Scientist: The target is the YrhB domain-containing protein from Streptomyces.

Target sequence: MLSSRDEAQQAALEYLQSAYHGESYTFVLPAELTEEFSKFWTVGFDTREHLDTGDITKAPLVRVLVVPKDGSTPHFPHTALPLAEYVAQLEAGQ

Starting minibinder sequence: GKSREEKTLELAKEIFKEIGLDTPENKETIPILGDKLYKEVKIQIPPDKSDEAFLTVAGFILLNFLNQHYPNIERIKELLEILRAQQ

The predicted pose of the binder on its target:
């Protein structure tokens, strides 16, 4: 069970590196962008390449990852909903 | 027919045009973001989903992304009129 911010961030980083393995991104996961919920974490992230240059083509298109506390595979929130609404649905057990 | 990758690039071009961001300043950005959009949405969508489902997700991802980076375009024209009423 991922019960700490550091564990959630490590799981997110491992997922991102695997999912984007063909890209030249250096992911950064600021602690203040990681938020805890009852059954999952939301982990905000960006790339060093975007932060250093301001070039939006270097930024991830979706900058938040949902990391379940039970250790199941992280996933991206579906962006047809505002993030807060998606999070509320997940907390309700959807 | 066109490949999913080609359809995704066309969607990106169309969105930039409809919201008024198909400017000379963005000429090189559009194809880069279109390729990036295809690649990143593939990570998120099961491979057995239809082109329509894929492109709907891609459209909302791009619109939300543009909303983060281009202020003052009325919530990217209300997420392109909620992706054209779900097409």
């Amino acid at each position: 069970m991922l019960s700490s911010r550091d564990e959630a961030q490590q799981a997110a980083l491992e997922y991102l590196q695997s999912a984007y393995h063909g890209e030249s991104y250096t992911f950064v996961l600021p602690a203040e962008l990681t938020e805890e919920f009852s059954k999952f974490w939301t982990v905000g992230f960006d790339t060093r390449e975007h932060l250093d240059t301001g070039d939006i083509t270097k930024a991830p298109l979706v900058r938040v990852l949902v990391v379940p506390k039970d250790g199941s595979t992280p996933h991206f929130p579906h962006t047809a909903l505002p993030l807060a609404e998606y999070v509320a649905q997940l907390e309700a057990g959807q | 027919g066109k490949s999913r990758e080609e359809k995704t690039l066309e969607l990106a071009k169309e969105i930039f045009k409809e919201i008024g961001l198909d400017t000379p300043e963005n000429k090189e950005t559009i194809p880069i973001l279109g390729d990036k959009l295809y690649k990143e949405v593939k990570i998120q969508i099961p491979p057995d989903k239809s082109d329509e489902a894929f492109l709907t997700v891609a459209g909302f991802i791009l619109l939300n992304f543009l909303n983060q980076h281009y202020p003052n375009i009325e919530r990217i024209k209300e997420l392109l009129e909620i992706l054209r009423a779900q097409q």

The structures and effects on binding are computed predictions, plausible estimates rather than measurements. In the first step, what does N64Q in the binder's helix 3 do?

Colleague: The modelled interface is essentially unchanged. Binder Asn64 forms a hydrogen bond with the backbone of target Thr79, and glutamine does the same. The amide seems to serve equally well on a longer side chain. The starting sequence remains the working design.

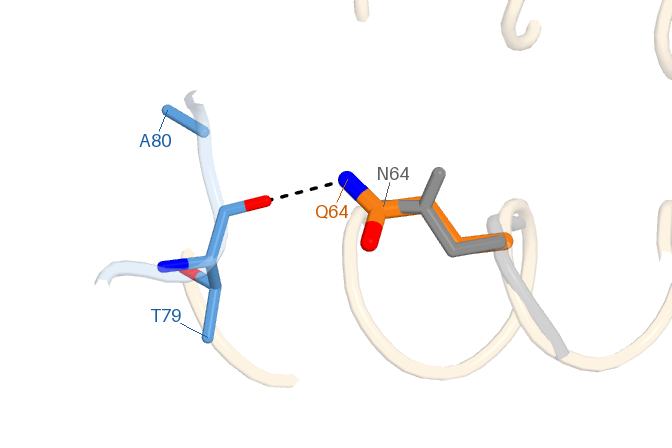
N64Q is shown with the old side chain in gray, the new one in orange, and target Thr79 and Ala80 in blue. In every panel, a dashed line is a polar contact in that particular model; the text follows the consensus of the predictions, so the two can differ.

Scientist: What about K36Y, in helix 2?

Colleague: That mutation is expected to reduce affinity, so Lys36 stays. Like lysine, tyrosine hydrogen-bonds to target Tyr25 and the Ala59 backbone and lies against Thr57 and Leu61, but it loses the bond to the Thr57 backbone. Binder Glu40 also loses its packing against target Tyr20 and its bond to Tyr25, and binder Ile61 leaves target Thr79. The bulky ring may disturb the fit by more than a new bond from binder Gln44 to target His78 can repay.

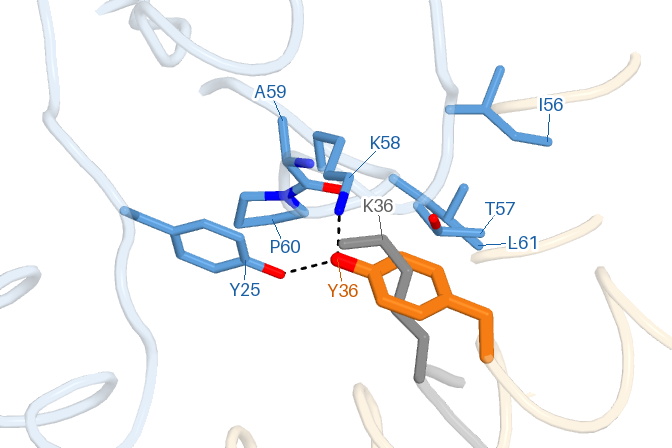
K36Y is shown with target Tyr25, Thr57, Ala59 and Leu61.

Scientist: How does F65L in helix 3 fare?

Colleague: The modelled interface deteriorates, and the mutation is dropped. Binder Phe65 spans target Ile56 and Leu61, whereas leucine reaches only Leu61. Binder Tyr70 also loses target Ile56, and binder Gln68 its hydrogen bond to target Arg63, although binder Glu40 now meets target Pro60. Leucine is hydrophobic too, but is probably too small to cover this patch.

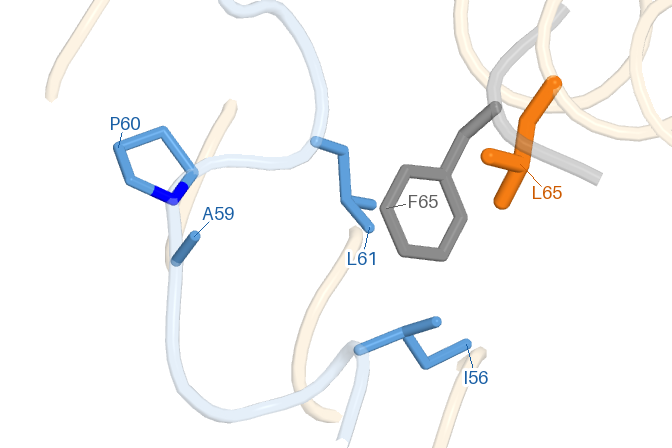
F65L is shown with target Ile56, Ala59, Pro60 and Leu61.

Scientist: What happens with E40Q, in helix 2?

Colleague: The modelled interface improves, and E40Q enters the working design. Glutamine keeps the hydrogen bond to target Tyr20 and the packing against Tyr20 and Leu61. It gives up bonds to target Tyr25 and the Leu61 backbone but reaches Val62. Elsewhere, binder Thr29 meets target Ile56, binder Ile43 meets target Phe76, and binder Lys39 forms a salt bridge with target Glu23. A neutral amide is generally cheaper to bury than a carboxylate, which may suit these largely nonpolar surroundings.

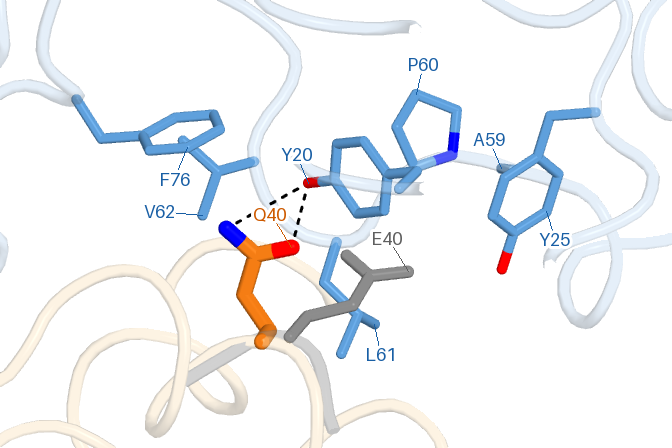
E40Q is shown with target Tyr20, Tyr25, Leu61 and Val62.

Scientist: And G59A, in helix 3?

Colleague: It is expected to enhance affinity, so the working design now carries both E40Q and G59A. Neither glycine nor alanine makes lasting contact with the target here, so the contacts do not explain the gain. Alanine favors a helix more than glycine does, and it might steady the stretch that presents binder Phe60 and Ile61.

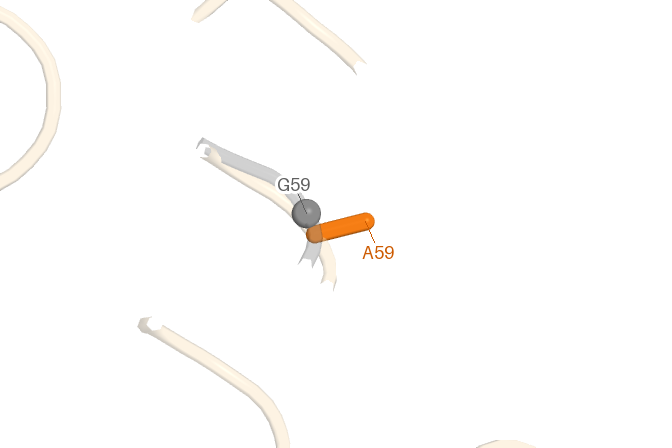
G59A is shown with no target residue near enough to be drawn.

Scientist: Staying in helix 3, what does Q68E do?

Colleague: Predicted affinity stays about level, and Gln68 is retained. The binder's glutamine rests against target Arg63 and hydrogen-bonds to it, while glutamate keeps the packing and forms a salt bridge. Pairing opposite charges need not bring a net gain, perhaps because both groups must give up some favorable contact with water.

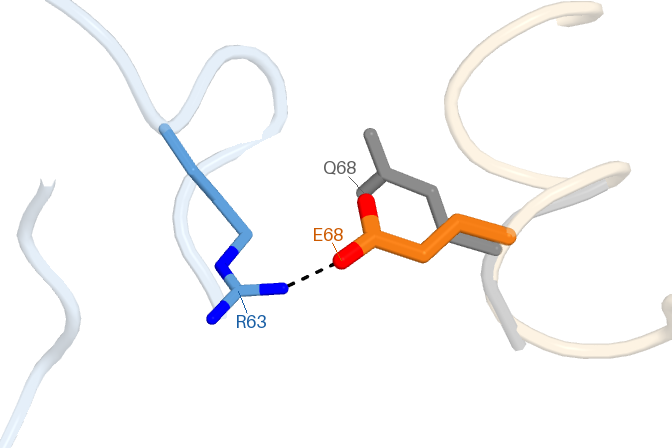
Q68E is shown with target Arg63.

Scientist: What comes of V57Y, in the same helix?

Colleague: The modelled interface neither improves nor deteriorates appreciably, so Val57 stays. The binder's valine only grazes target Thr79, and tyrosine merely brushes His78 and Thr79. The position seems to lie at the rim, where a ring has room but little to grip.

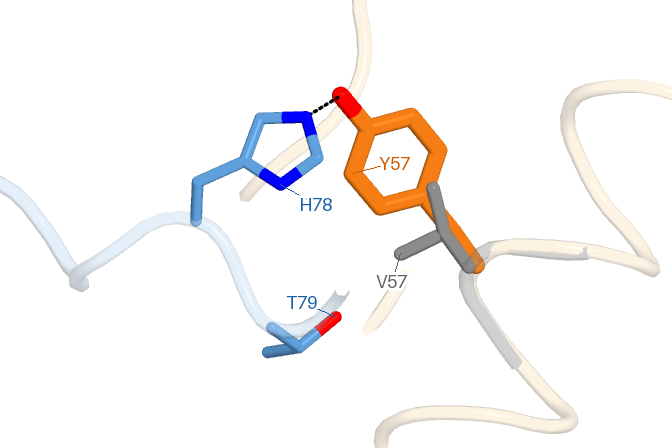
V57Y is shown with target His78 and Thr79.

Scientist: How does Q68L compare with the working design?

Colleague: No real change in affinity is expected, and it is not carried forward. Leucine cannot make glutamine's hydrogen bond to target Arg63, but still leans on that side chain. This suggests that the polar bond contributes little overall.

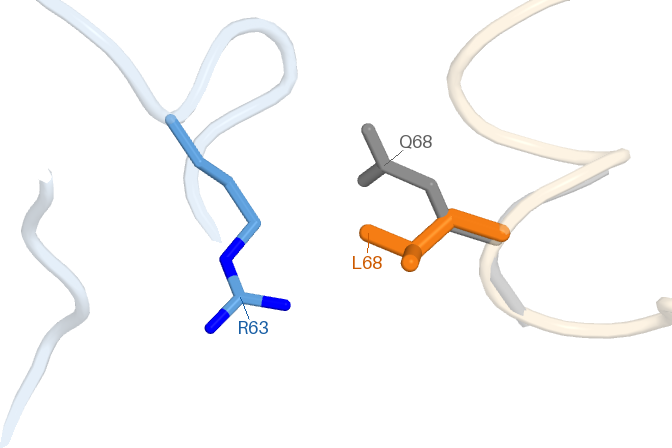
Q68L is shown beside target Arg63.

Scientist: What is the effect of P31K, in helix 2?

Colleague: This step leaves the modelled interface much as it is, and Pro31 remains. Neither residue engages the target consistently. Replacing a proline can relieve strain in a helix, but the predictions show no clear benefit here.

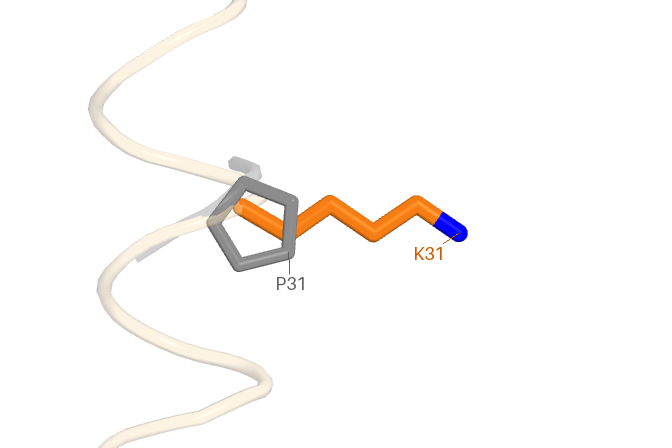
P31K is shown with no target residue within drawing distance.

Scientist: And K36M, further along that helix?

Colleague: Expected affinity is about the same, so the working design keeps Lys36. Methionine preserves the packing against target Thr57 and Leu61 without lysine's hydrogen bonds to Tyr25 and the Ala59 backbone. Binder Tyr70 also slips off target Ile56. Since tyrosine keeps those bonds yet fares worse, a slim, flexible chain may matter more here than a polar tip.

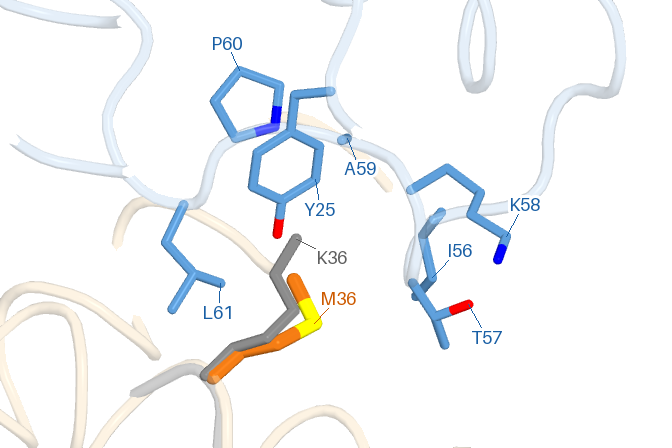
K36M is shown with target Tyr25, Thr57, Ala59 and Leu61.

Scientist: What does Q40E do, now that the binder has Ala59?

Colleague: Restoring glutamate is expected to reduce affinity, and Gln40 stays. Both hydrogen-bond to target Tyr20 and touch Leu61. Glutamate adds packing against Tyr20 and a bond to the Leu61 backbone, but loses target Val62, while binder Ile43 loses target Phe76. This agrees with the earlier step: the neutral side chain is favored with or without G59A.

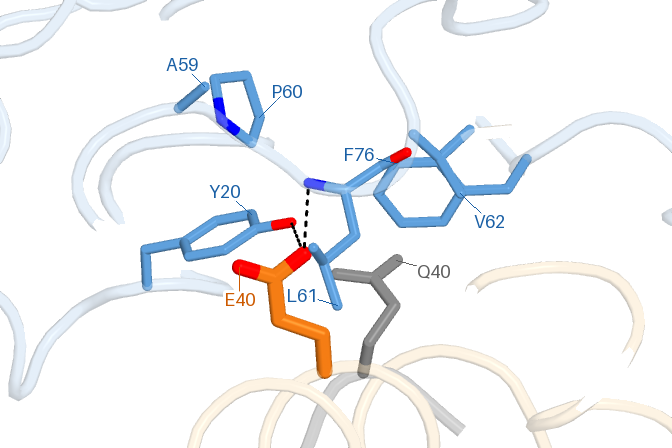
Q40E is shown with target Tyr20, Leu61, Val62 and Phe76.

Scientist: How about I43F, a turn further along helix 2?

Colleague: With phenylalanine, the modelled interface deteriorates, so Ile43 is kept. The binder's isoleucine nestles against target Ala19, Tyr20 and Phe76, and the ring retains only Ala19 and Phe76. Binder Gln40 gains target Phe76, but binder Lys36 leaves target Thr57, and the salt bridge from binder Lys39 to target Glu23 breaks. The larger side chain may change how the helix sits.

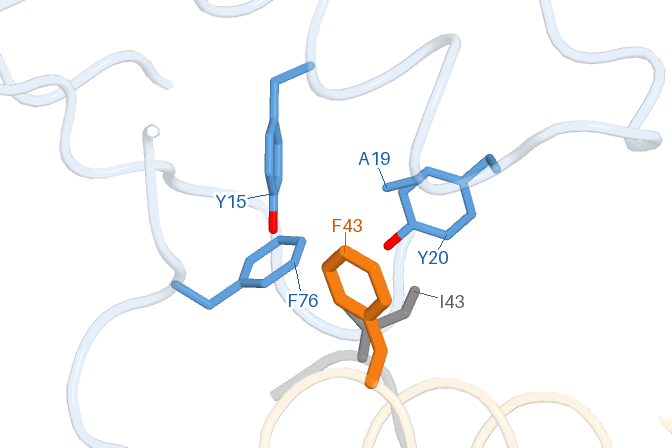
I43F is shown with target Tyr15, Ala19, Tyr20 and Phe76.

Scientist: What follows from I61W, in the binder's helix 3?

Colleague: It is expected to reduce affinity sharply and is set aside. Binder Ile61 fits against target Leu61, Val62 and Thr79. Tryptophan keeps Val62 but otherwise meets target Phe76 and His78. Binder Gln44 gains a bond to the target's Phe76 backbone, and binder Val57 reaches target His78. However, binder Lys39, Gln40 and Ile43 lose target Glu23, Val62 and Phe76, respectively. The indole is probably too large for this central site and displaces helix 2.

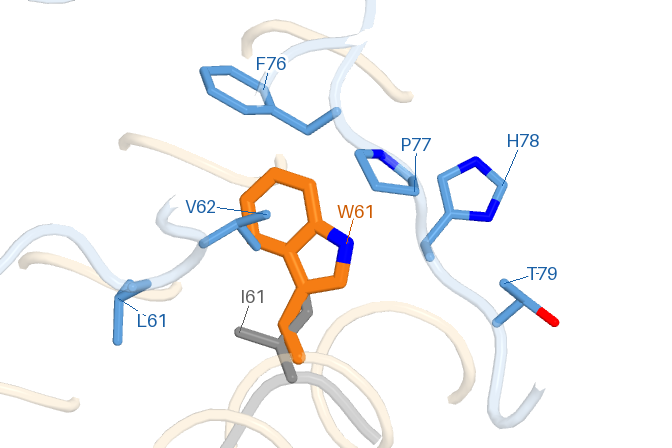
I61W is shown with target Leu61, Val62, Phe76, His78 and Thr79.

Scientist: And F60S, at the neighboring position?

Colleague: The modelled interface deteriorates, leaving Phe60 in the working design. Its ring covers target Thr79 and Ala80, whereas serine offers only a hydrogen bond to the Thr79 backbone. Binder Ile61 also loses target Thr79, and binder Phe65 loses target Ala59. A small polar group apparently cannot replace broad packing over this loop.

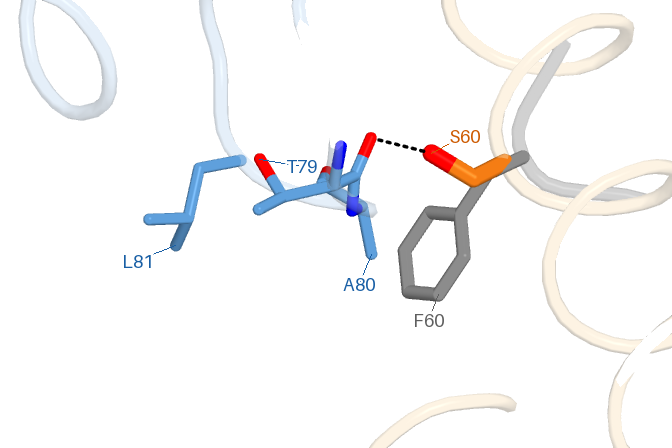
F60S is shown with target Thr79, Ala80 and Leu81.

Scientist: Back in helix 2, how does L37Y fare?

Colleague: The modelled interface deteriorates severely, so Leu37 stays. The binder's leucine sits against target Leu61, which tyrosine scarcely reaches. Binder Leu33 gains target Ile56 and binder Gln44 gains target Pro77, but binder Thr29, Ile43 and Phe60 lose target Ile56, Ala19 and Thr79, respectively. Such widespread changes suggest that the larger, polar-tipped ring cannot fit without shifting the binder.

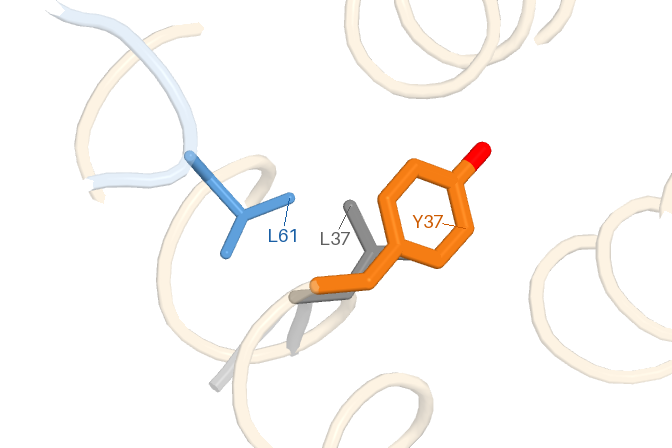
L37Y is shown with target Leu61.

Scientist: What does Q68D in helix 3 do?

Colleague: It makes little difference to predicted affinity and is not adopted. Aspartate forms a salt bridge with target Arg63 in place of glutamine's hydrogen bond and packing. With glutamate and leucine also comparable, this position appears tolerant of quite different chemistry.

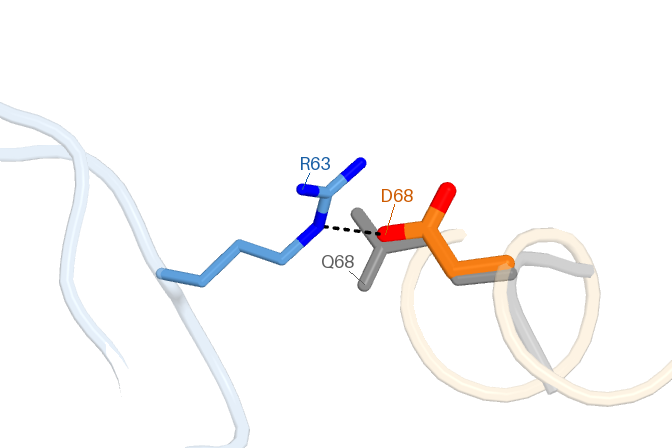
Q68D is shown with target Arg63.

Scientist: Which design is best overall?

Colleague: The one carrying E40Q and G59A. Together they are expected to enhance affinity greatly over the start, and the interface is predicted with confidence.

Its sequence is: GKSREEKTLELAKEIFKEIGLDTPENKETIPILGDKLYKQVKIQIPPDKSDEAFLTVAAFILLNFLNQHYPNIERIKELLEILRAQQ

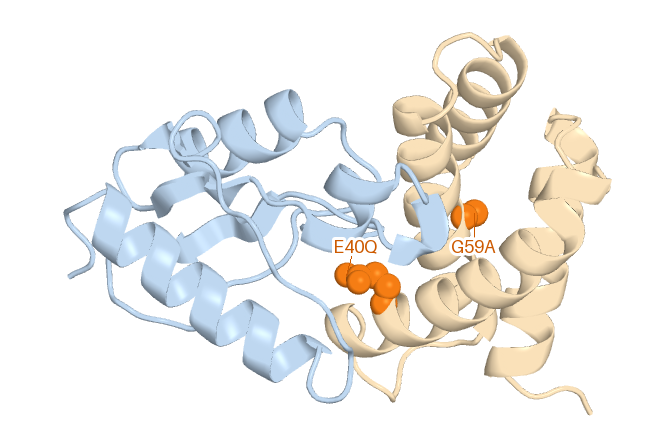
The whole final complex is shown with the target in pale blue, the binder in pale orange, and the E40Q and G59A side chains as orange spheres.

Scientist: What does this target want from a binder?

Colleague: The predictions favor a closely fitted, mostly hydrophobic face on helices 2 and 3. Binder Leu37, Ile61 and Phe65 gather around target Leu61, with Phe65 also covering Ile56. Binder Ile43 meets target Ala19, Tyr20 and Phe76, and binder Phe60 covers target Thr79 and Ala80. Among the variants compared, branched aliphatic side chains are preferred at binder positions 37, 43 and 61, and phenylalanine at 60 and 65.

They also favor neutral glutamine at binder position 40, bonded to target Tyr20, and alanine over glycine at 59, possibly for helix stability. Binder position 36 accepts a long, flexible lysine or methionine, while 31, 57, 64 and 68 tolerate the mutations tried without clear gain. The predictions argue against aromatic bulk at 36, 43 and especially 37 and 61, smaller side chains at 60 and 65, and a negative charge at 40.